Student: How does a minibinder grip a surface of short strands and loops that offers backbone, histidines and charged groups but few large hydrophobic side chains? The target is the Rieske domain of Bacillus subtilis YhfW, a putative iron-sulfur protein.

Target: KPDVQFEDISPGEGKAVTINGRRAGAFRDETGCLHLVDTTCTHLGCEVEWNDSEHTWDCPCHGSRFKPSGEVVEGPAIKPLKQIDLD

Starting binder: GKKYNRAEVLGIDPEENPDEYVRLGQKGKIFVWVNIDEDKLKKLDEDEIYDIMKKYIDLAKDKGYSLEHYDEEPNFLFIRFVKN

Predicted complex (target, then binder):
């Protein structure tokens, strides 16, 4: 189940994962809640990467950055990362 | 969202160069965004684009970086460098 797949993600940590064959990012917040995002950059579709120093999802193509929960920090992207719901 | 300006990466003063944004990326990248009105950018030919980029190419080369990619976005010229 998804919980077992994410047991090794500590509070404050983000990690690239695969969910049902989809590329995704998982971030566990300080309360222990898991946030899942599609790692497809909303600018032109490159895969974003976790930045452990800045706690952001960073796009290597044009430099967009997103909060752990997917909201845009820095463009050129203007839309948040798509949220993934496991239900 | 407003881009964070890290102009000191290439030694560019952000107060004197408000249309130039520079930032370090992960895995040895440098990103450069040069704001240029879309209508003006569409009229530039390849030689003119390289004339604009030459400043950044020379600065990046001085720091051990090479041009990896550029493209023309609606209201900026985007340039990406990678560490040699």
């Amino acid at each position: 189940k998804p919980d077992v797949q994410f047991e090794d993600i500590s509070p404050g940590e983000g990690k690239a994962v695969t969910i049902n064959g989809r590329r995704a990012g998982a971030f566990r917040d300080e309360t222990g809640c898991l946030h899942l995002v599609d790692t497809t950059c909303t600018h032109l579709g490159c895969e974003v990467e976790w930045n452990d120093s800045e706690h952001t999802w960073d796009c290597p193509c044009h430099g967009s950055r997103f909060k752990p929960s997917g909201e845009v920090v820095e463009g050129p992207a203007i839309k948040p990362l798509k949220q993934i719901d496991l239900d | 969202g407003k881009k964070y300006n890290r102009a000191e990466v290439l030694g560019i003063d952000p107060e004197e160069n408000p249309d130039e944004y520079v930032r370090l990326g992960q895995k040895g990248k440098i990103f450069v965004w040069v704001n240029i009105d879309e209508d003006k950018l569409k009229k530039l030919d390849e030689d003119e684009i390289y004339d604009i980029m030459k400043k950044y190419i020379d600065l990046a080369k001085d720091k051990g970086y090479s041009l990896e990619h550029y493209d023309e976005e609606p209201n900026f010229l985007f340039i990406r460098f990678v560490k040699n």

Tutor: It has to match polar groups as well as shape. All structures and binding effects here are computed, with no experimental test. Each design is compared with the best so far, the reference, initially the starting binder.

Student: Take Asp71Tyr + Arg80Gln. Binder Asp71 hydrogen-bonds to target His62, and Arg80 to the backbone of target Cys61.

Tutor: The design ranks far lower, with no reliable pose. Disturbing two hydrogen bonds to one loop may be responsible, though their effects can't be separated.

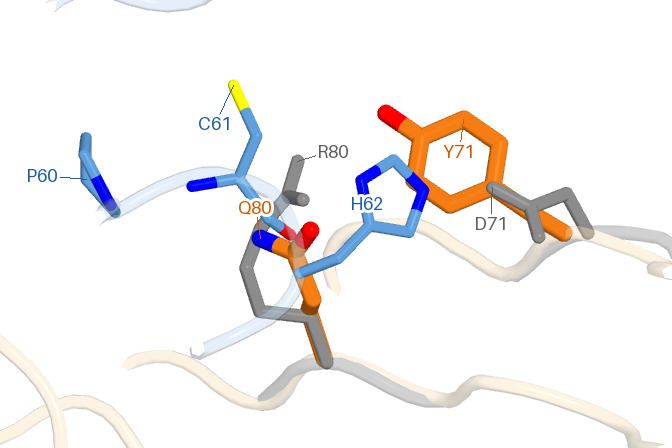
Asp71Tyr + Arg80Gln overlaid on the reference pose near target Pro60, Cys61 and His62, with old side chains gray, new ones orange and target residues blue. Only one of the repeated predictions is pictured each time, with dashes for its possible hydrogen bonds; the text counts only contacts that most of the models share.

Student: And Phe31Val + Phe78Met? Phe31 rests on target Pro60 and Gly63, Phe78 on Cys61 and His62.

Tutor: The modelled interaction gets much weaker, and the binder's placement is uncertain. Flat rings probably cover this loop better than a short valine and a flexible methionine.

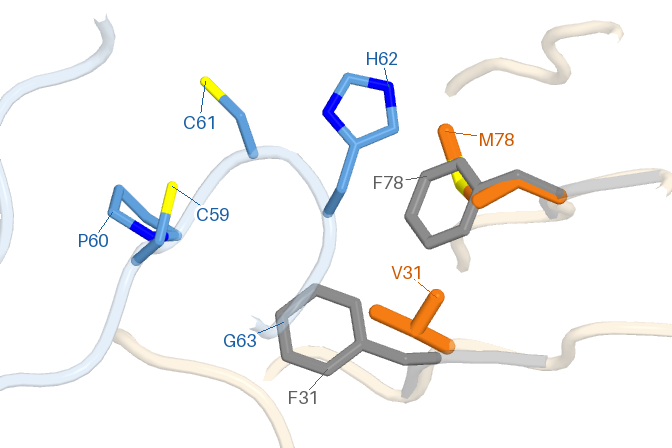
Phe31Val + Phe78Met overlaid near target Cys59 through Gly63.

Student: What about Trp33Tyr + Glu73Leu? Trp33 lies against target Gly63, and Glu73 hydrogen-bonds to target His43.

Tutor: This ranks far higher and becomes the reference. Tyr33 hydrogen-bonds to the backbone of target His62, and Leu73 packs against that histidine. Binder Arg23 gains a bond to the target's Gly75 backbone and no longer crowds its like-charged Arg65, while binder Lys27 loses some packing on target Glu49. A well-placed hydroxyl, nonpolar cover and less repulsion could all contribute.

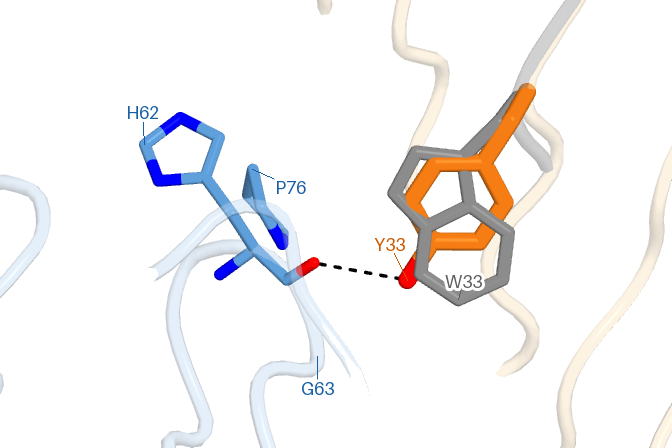
Trp33Tyr near target His62, Gly63 and Pro76.

Student: In Tyr4Gln + Lys40Glu + Glu72Val, only Tyr4 starts with a steady contact, against target Glu74.

Tutor: The ranking is essentially unchanged, so the reference stays. None of the new residues holds a contact, suggesting that Tyr4's packing is dispensable.

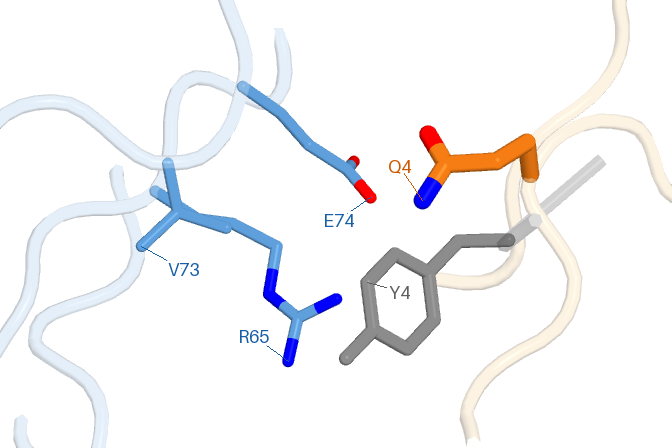
Tyr4Gln near target Arg65, Val73 and Glu74.

Student: How does Gly1Gln + Arg23Gln + Arg80Trp fare? Gly1 has no steady partner. Arg23 bonds to the target's Gly63 and Gly75 backbones and forms a salt bridge with Glu74; Arg80 bonds to Cys61.

Tutor: Far lower, without a dependable pose. Arginine offers a positive charge and several hydrogen-bond donors at long reach, which neither replacement reproduces.

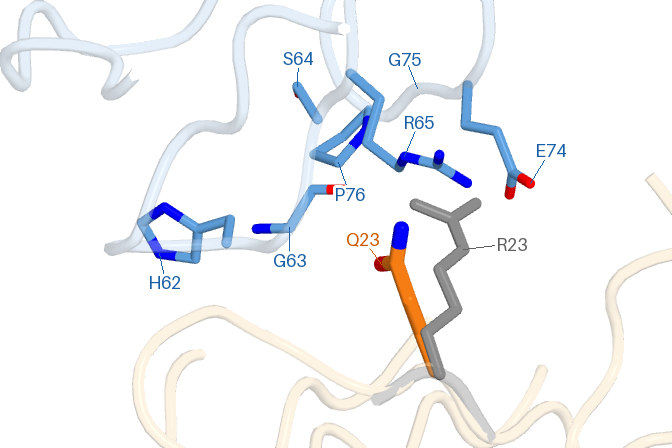
Arg23Gln overlaid near target Gly63, Glu74 and Gly75.

Student: Arg23Tyr + Leu67Ile changes that Glu74 partner along with a leucine that has no lasting target contact.

Tutor: The modelled interaction weakens sharply, and no clear pose emerges. Losing Arg23's network is the likelier cause, although isoleucine could disturb the binder's own strand.

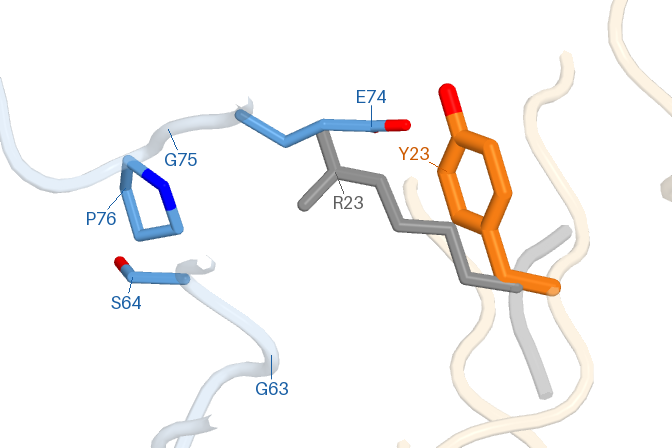
Arg23Tyr overlaid near target Gly63, Glu74 and Gly75.

Student: Consider Gln26Asn + Lys29Val + Arg80His. Gln26 packs against target Asn51, Lys29 grazes Pro60, and Arg80 holds the Cys61 backbone.

Tutor: It ranks much lower. Asn26 only brushes target Glu49, Asn51 and Asp58, Val29 has no steady contact, and His80 skims Pro60 without the Cys61 bond. Binder Tyr4 also leaves Glu74. The shorter side chains seem to lack reach.

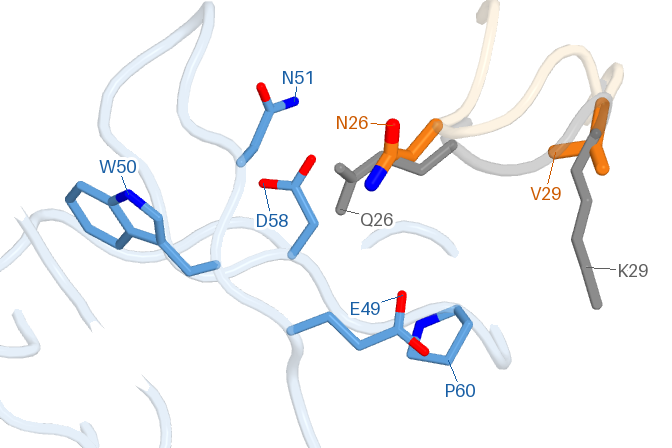
Gln26Asn + Lys29Val near target Asn51, Asp58 and Pro60.

Student: What if both backbone-bonding arginines change, in Arg23Asn + Arg80Ile?

Tutor: The ranking drops steeply, with no trustworthy pose. Asparagine is probably too short to span target Gly63 and Gly75, and isoleucine's side chain cannot hydrogen-bond.

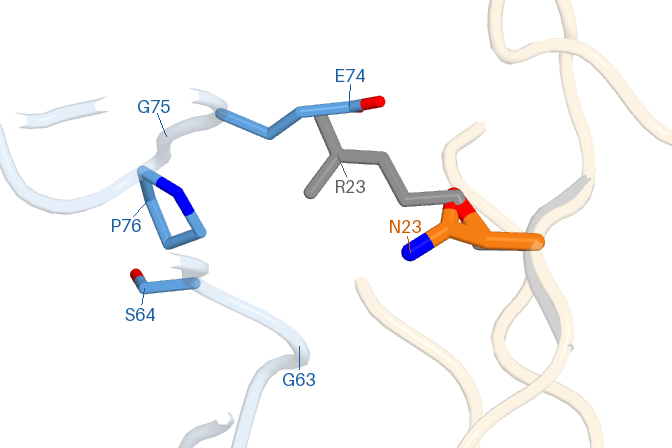
Arg23Asn overlaid near target Gly63, Glu74 and Gly75.

Student: And Phe78Tyr + Ile79Leu? Phe78 now sits on target His62, while Ile79 has no regular contact.

Tutor: The modelled interaction gets far weaker. Tyr78 packs on Cys61 and His62, Leu79 stays out of contact, and binder Asp71 gains packing on His62. Elsewhere, binder Arg23 loses its Gly75 bond, Gln26 leaves Asn51 and Tyr4 leaves Glu74. The binder may shift, but the local contacts don't explain so large a drop.

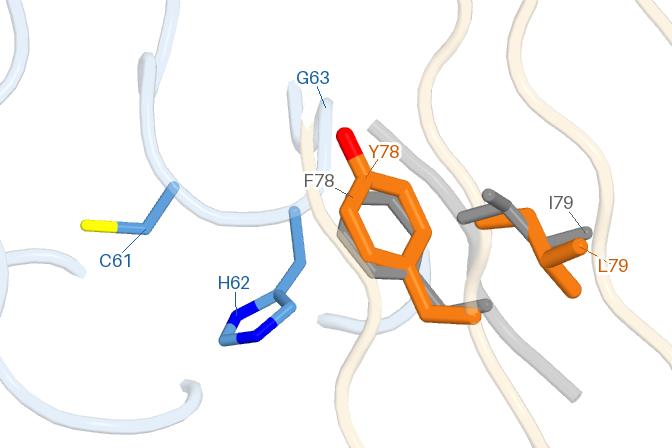
Phe78Tyr + Ile79Leu near target Cys61, His62 and Gly63.

Student: Gln26Asp + Lys29Pro replaces the residues touching target Asn51 and, faintly, Pro60.

Tutor: That design ranks far lower and lacks a settled pose. Aspartate may be repelled by target Glu49 and Asp58, and proline may distort the binder's strand.

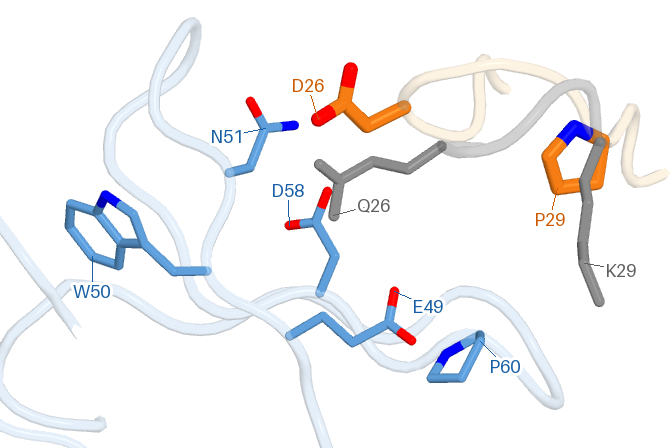
Gln26Asp + Lys29Pro overlaid near target Glu49, Asn51, Asp58 and Pro60.

Student: Gly1Arg + Arg23Leu + Arg80Trp puts arginine at the noncontacting terminus and replaces the partners of target Glu74 and Cys61.

Tutor: The ranking falls a long way, and the pose is unreliable. A positive charge elsewhere apparently cannot replace precisely placed donors.

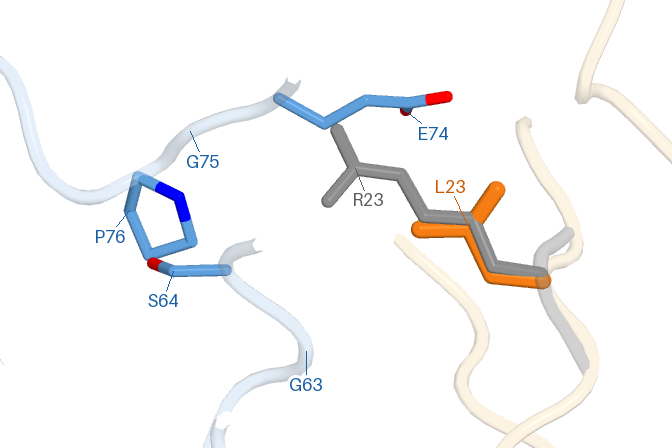
Arg23Leu overlaid near target Gly63, Glu74 and Gly75.

Student: How about Gly1Tyr + Arg23Ala + Gln26Asn? The last two positions touch target Glu74 and Asn51.

Tutor: Much lower, with no convincing placement. Alanine cannot make Arg23's side-chain bonds, and shortening Gln26 may add to the loss.

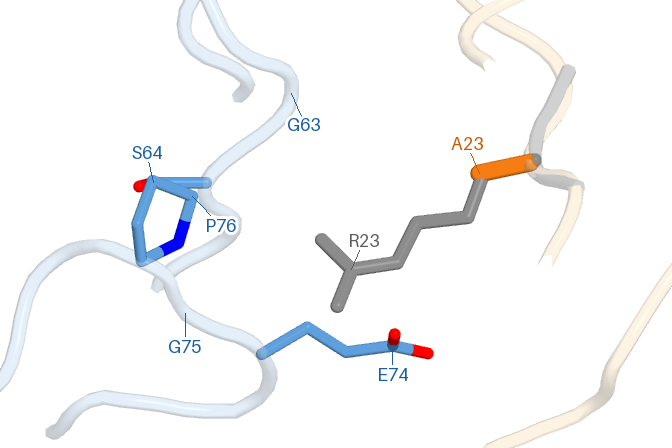
Arg23Ala overlaid near target Gly63, Glu74 and Gly75.

Student: Phe31Tyr + Phe78Tyr + Arg80Glu changes three residues that meet the target's Pro60 to Gly63 loop.

Tutor: The modelled interaction is greatly weakened, leaving the pose undefined. Glutamate cannot donate a bond to a backbone carbonyl, and the added hydroxyls may be awkward to bury.

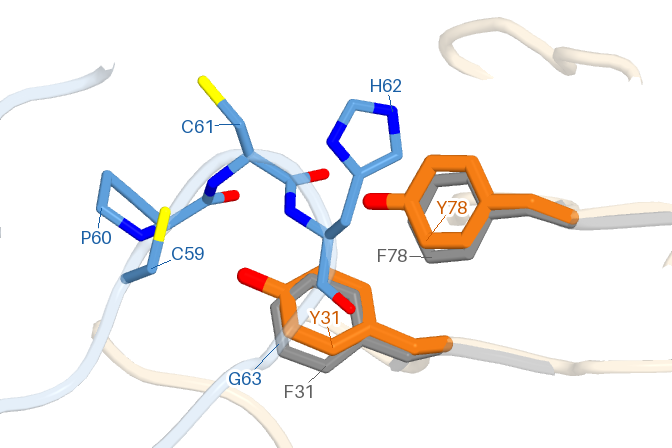
Phe31Tyr + Phe78Tyr overlaid near target Cys59 through Gly63.

Student: Gly1Arg + Tyr21Arg + Arg23Tyr swaps two side chains near target Glu74. Tyr21 only grazes it, while Arg23 makes the salt bridge.

Tutor: This ranks far lower. Arg21 takes over the salt bridge, Tyr23 hydrogen-bonds to Glu74, and Arg1 finds no partner. Binder Tyr4 moves from Glu74 to target Arg65 and Val73, and Tyr33 gains a bond to the Gly63 backbone. Yet position 23 loses both backbone bonds, suggesting that pairing with Glu74 is not enough.

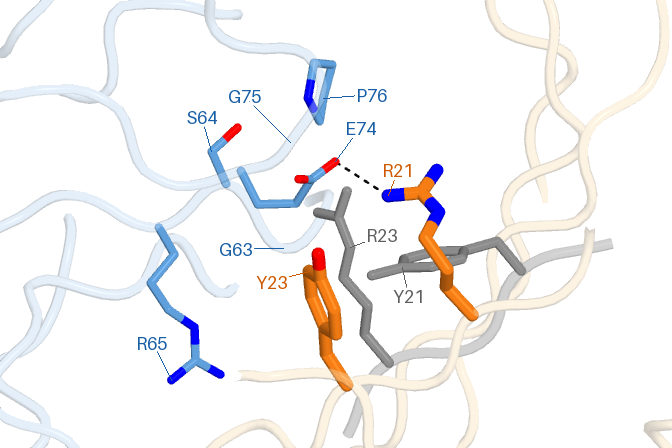
Tyr21Arg + Arg23Tyr near target Gly63, Arg65, Glu74 and Gly75.

Student: What of Lys3His + Asn75Tyr + Val82Ile? None of those binder residues steadily touches the target.

Tutor: The modelled interaction gets stronger, making this the reference. His3 packs on target Glu74 as Tyr4 leaves it; Tyr75 and Ile82 make no steady contact. Binder Gln26 gains a hydrogen bond to target Asp58, and Leu73 adds packing on His43. The binder may seat better, but no single mutation can be credited.

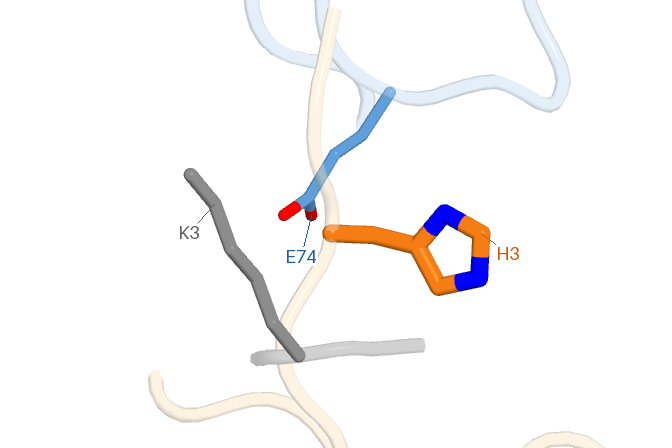
Lys3His near target Glu74, with the old binder laid onto the new pose.

Student: And Tyr4Leu + Phe78Tyr + Arg80Lys? Tyr4 is now out of contact, Phe78 covers target Cys61 and His62, and Arg80 bonds to and packs on Cys61.

Tutor: It ranks much lower, with no secure pose. Lysine keeps the charge but lacks arginine's flat array of donors. That may matter, though Phe78Tyr has also appeared only in designs that rank far lower.

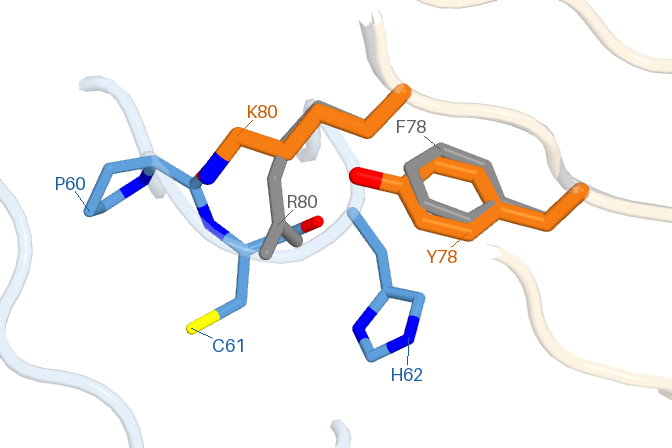
Phe78Tyr + Arg80Lys overlaid near target Pro60, Cys61 and His62.

Student: In Lys2Met + Arg23Tyr + Lys27Met, Lys2 has no steady contact, while Arg23 and Lys27 pair with target Glu74 and Glu49.

Tutor: The modelled interaction becomes far weaker and the placement doubtful. Removing both salt bridges and Arg23's backbone bonds is a plausible cause.

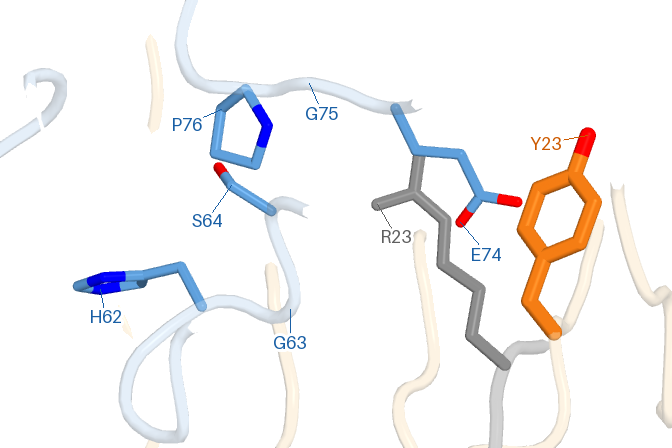
Arg23Tyr overlaid near target Gly63, Glu74 and Gly75.

Student: What about Tyr4Ile + Phe31Thr + Leu73Ser? Phe31 covers target Pro60, His62 and Gly63, and Leu73 covers His43 and His62.

Tutor: Far lower, with no credible pose. Small polar side chains probably leave the loop and histidines poorly covered.

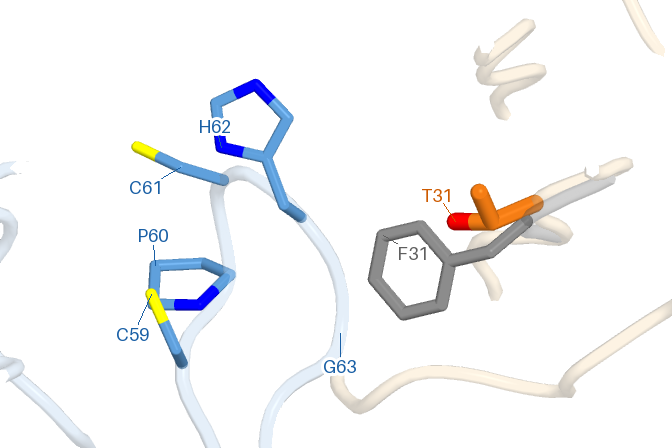
Phe31Thr overlaid near target Cys59 through Gly63.

Student: Which design is best overall?

Tutor: The one carrying Trp33Tyr + Glu73Leu and Lys3His + Asn75Tyr + Val82Ile, which ranks far above the start and has a confidently predicted interface.

Final binder: GKHYNRAEVLGIDPEENPDEYVRLGQKGKIFVYVNIDEDKLKKLDEDEIYDIMKKYIDLAKDKGYSLEHYDELPYFLFIRFIKN

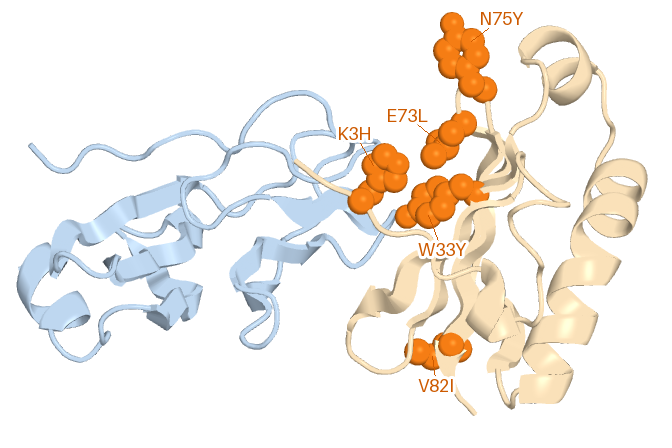
The final complex, target pale blue and binder pale orange, with side chains that differ from the start as orange spheres.

Student: So what does this target want?

Tutor: The predictions favor long, positive hydrogen-bond donors at binder positions 23 and 80: Arg23 for target Glu74 and the Gly63 and Gly75 backbones, Arg80 for the Cys61 backbone. They favor nonpolar cover from Phe31 and Phe78 over the target's Pro60 to Gly63 loop, and from Leu73 over its histidines, with Tyr33 and Asp71 hydrogen-bonding to His62. Toward the edges, binder Gln26 reaches target Trp50, Asn51 and Asp58, Lys27 pairs with Glu49, and His3 rests on Glu74.

They argue against replacing either arginine, shrinking or hydroxylating the two phenylalanines, and shortening Gln26 or making it acidic. Because mutations always come in groups here, each preference is an inference from the overall pattern.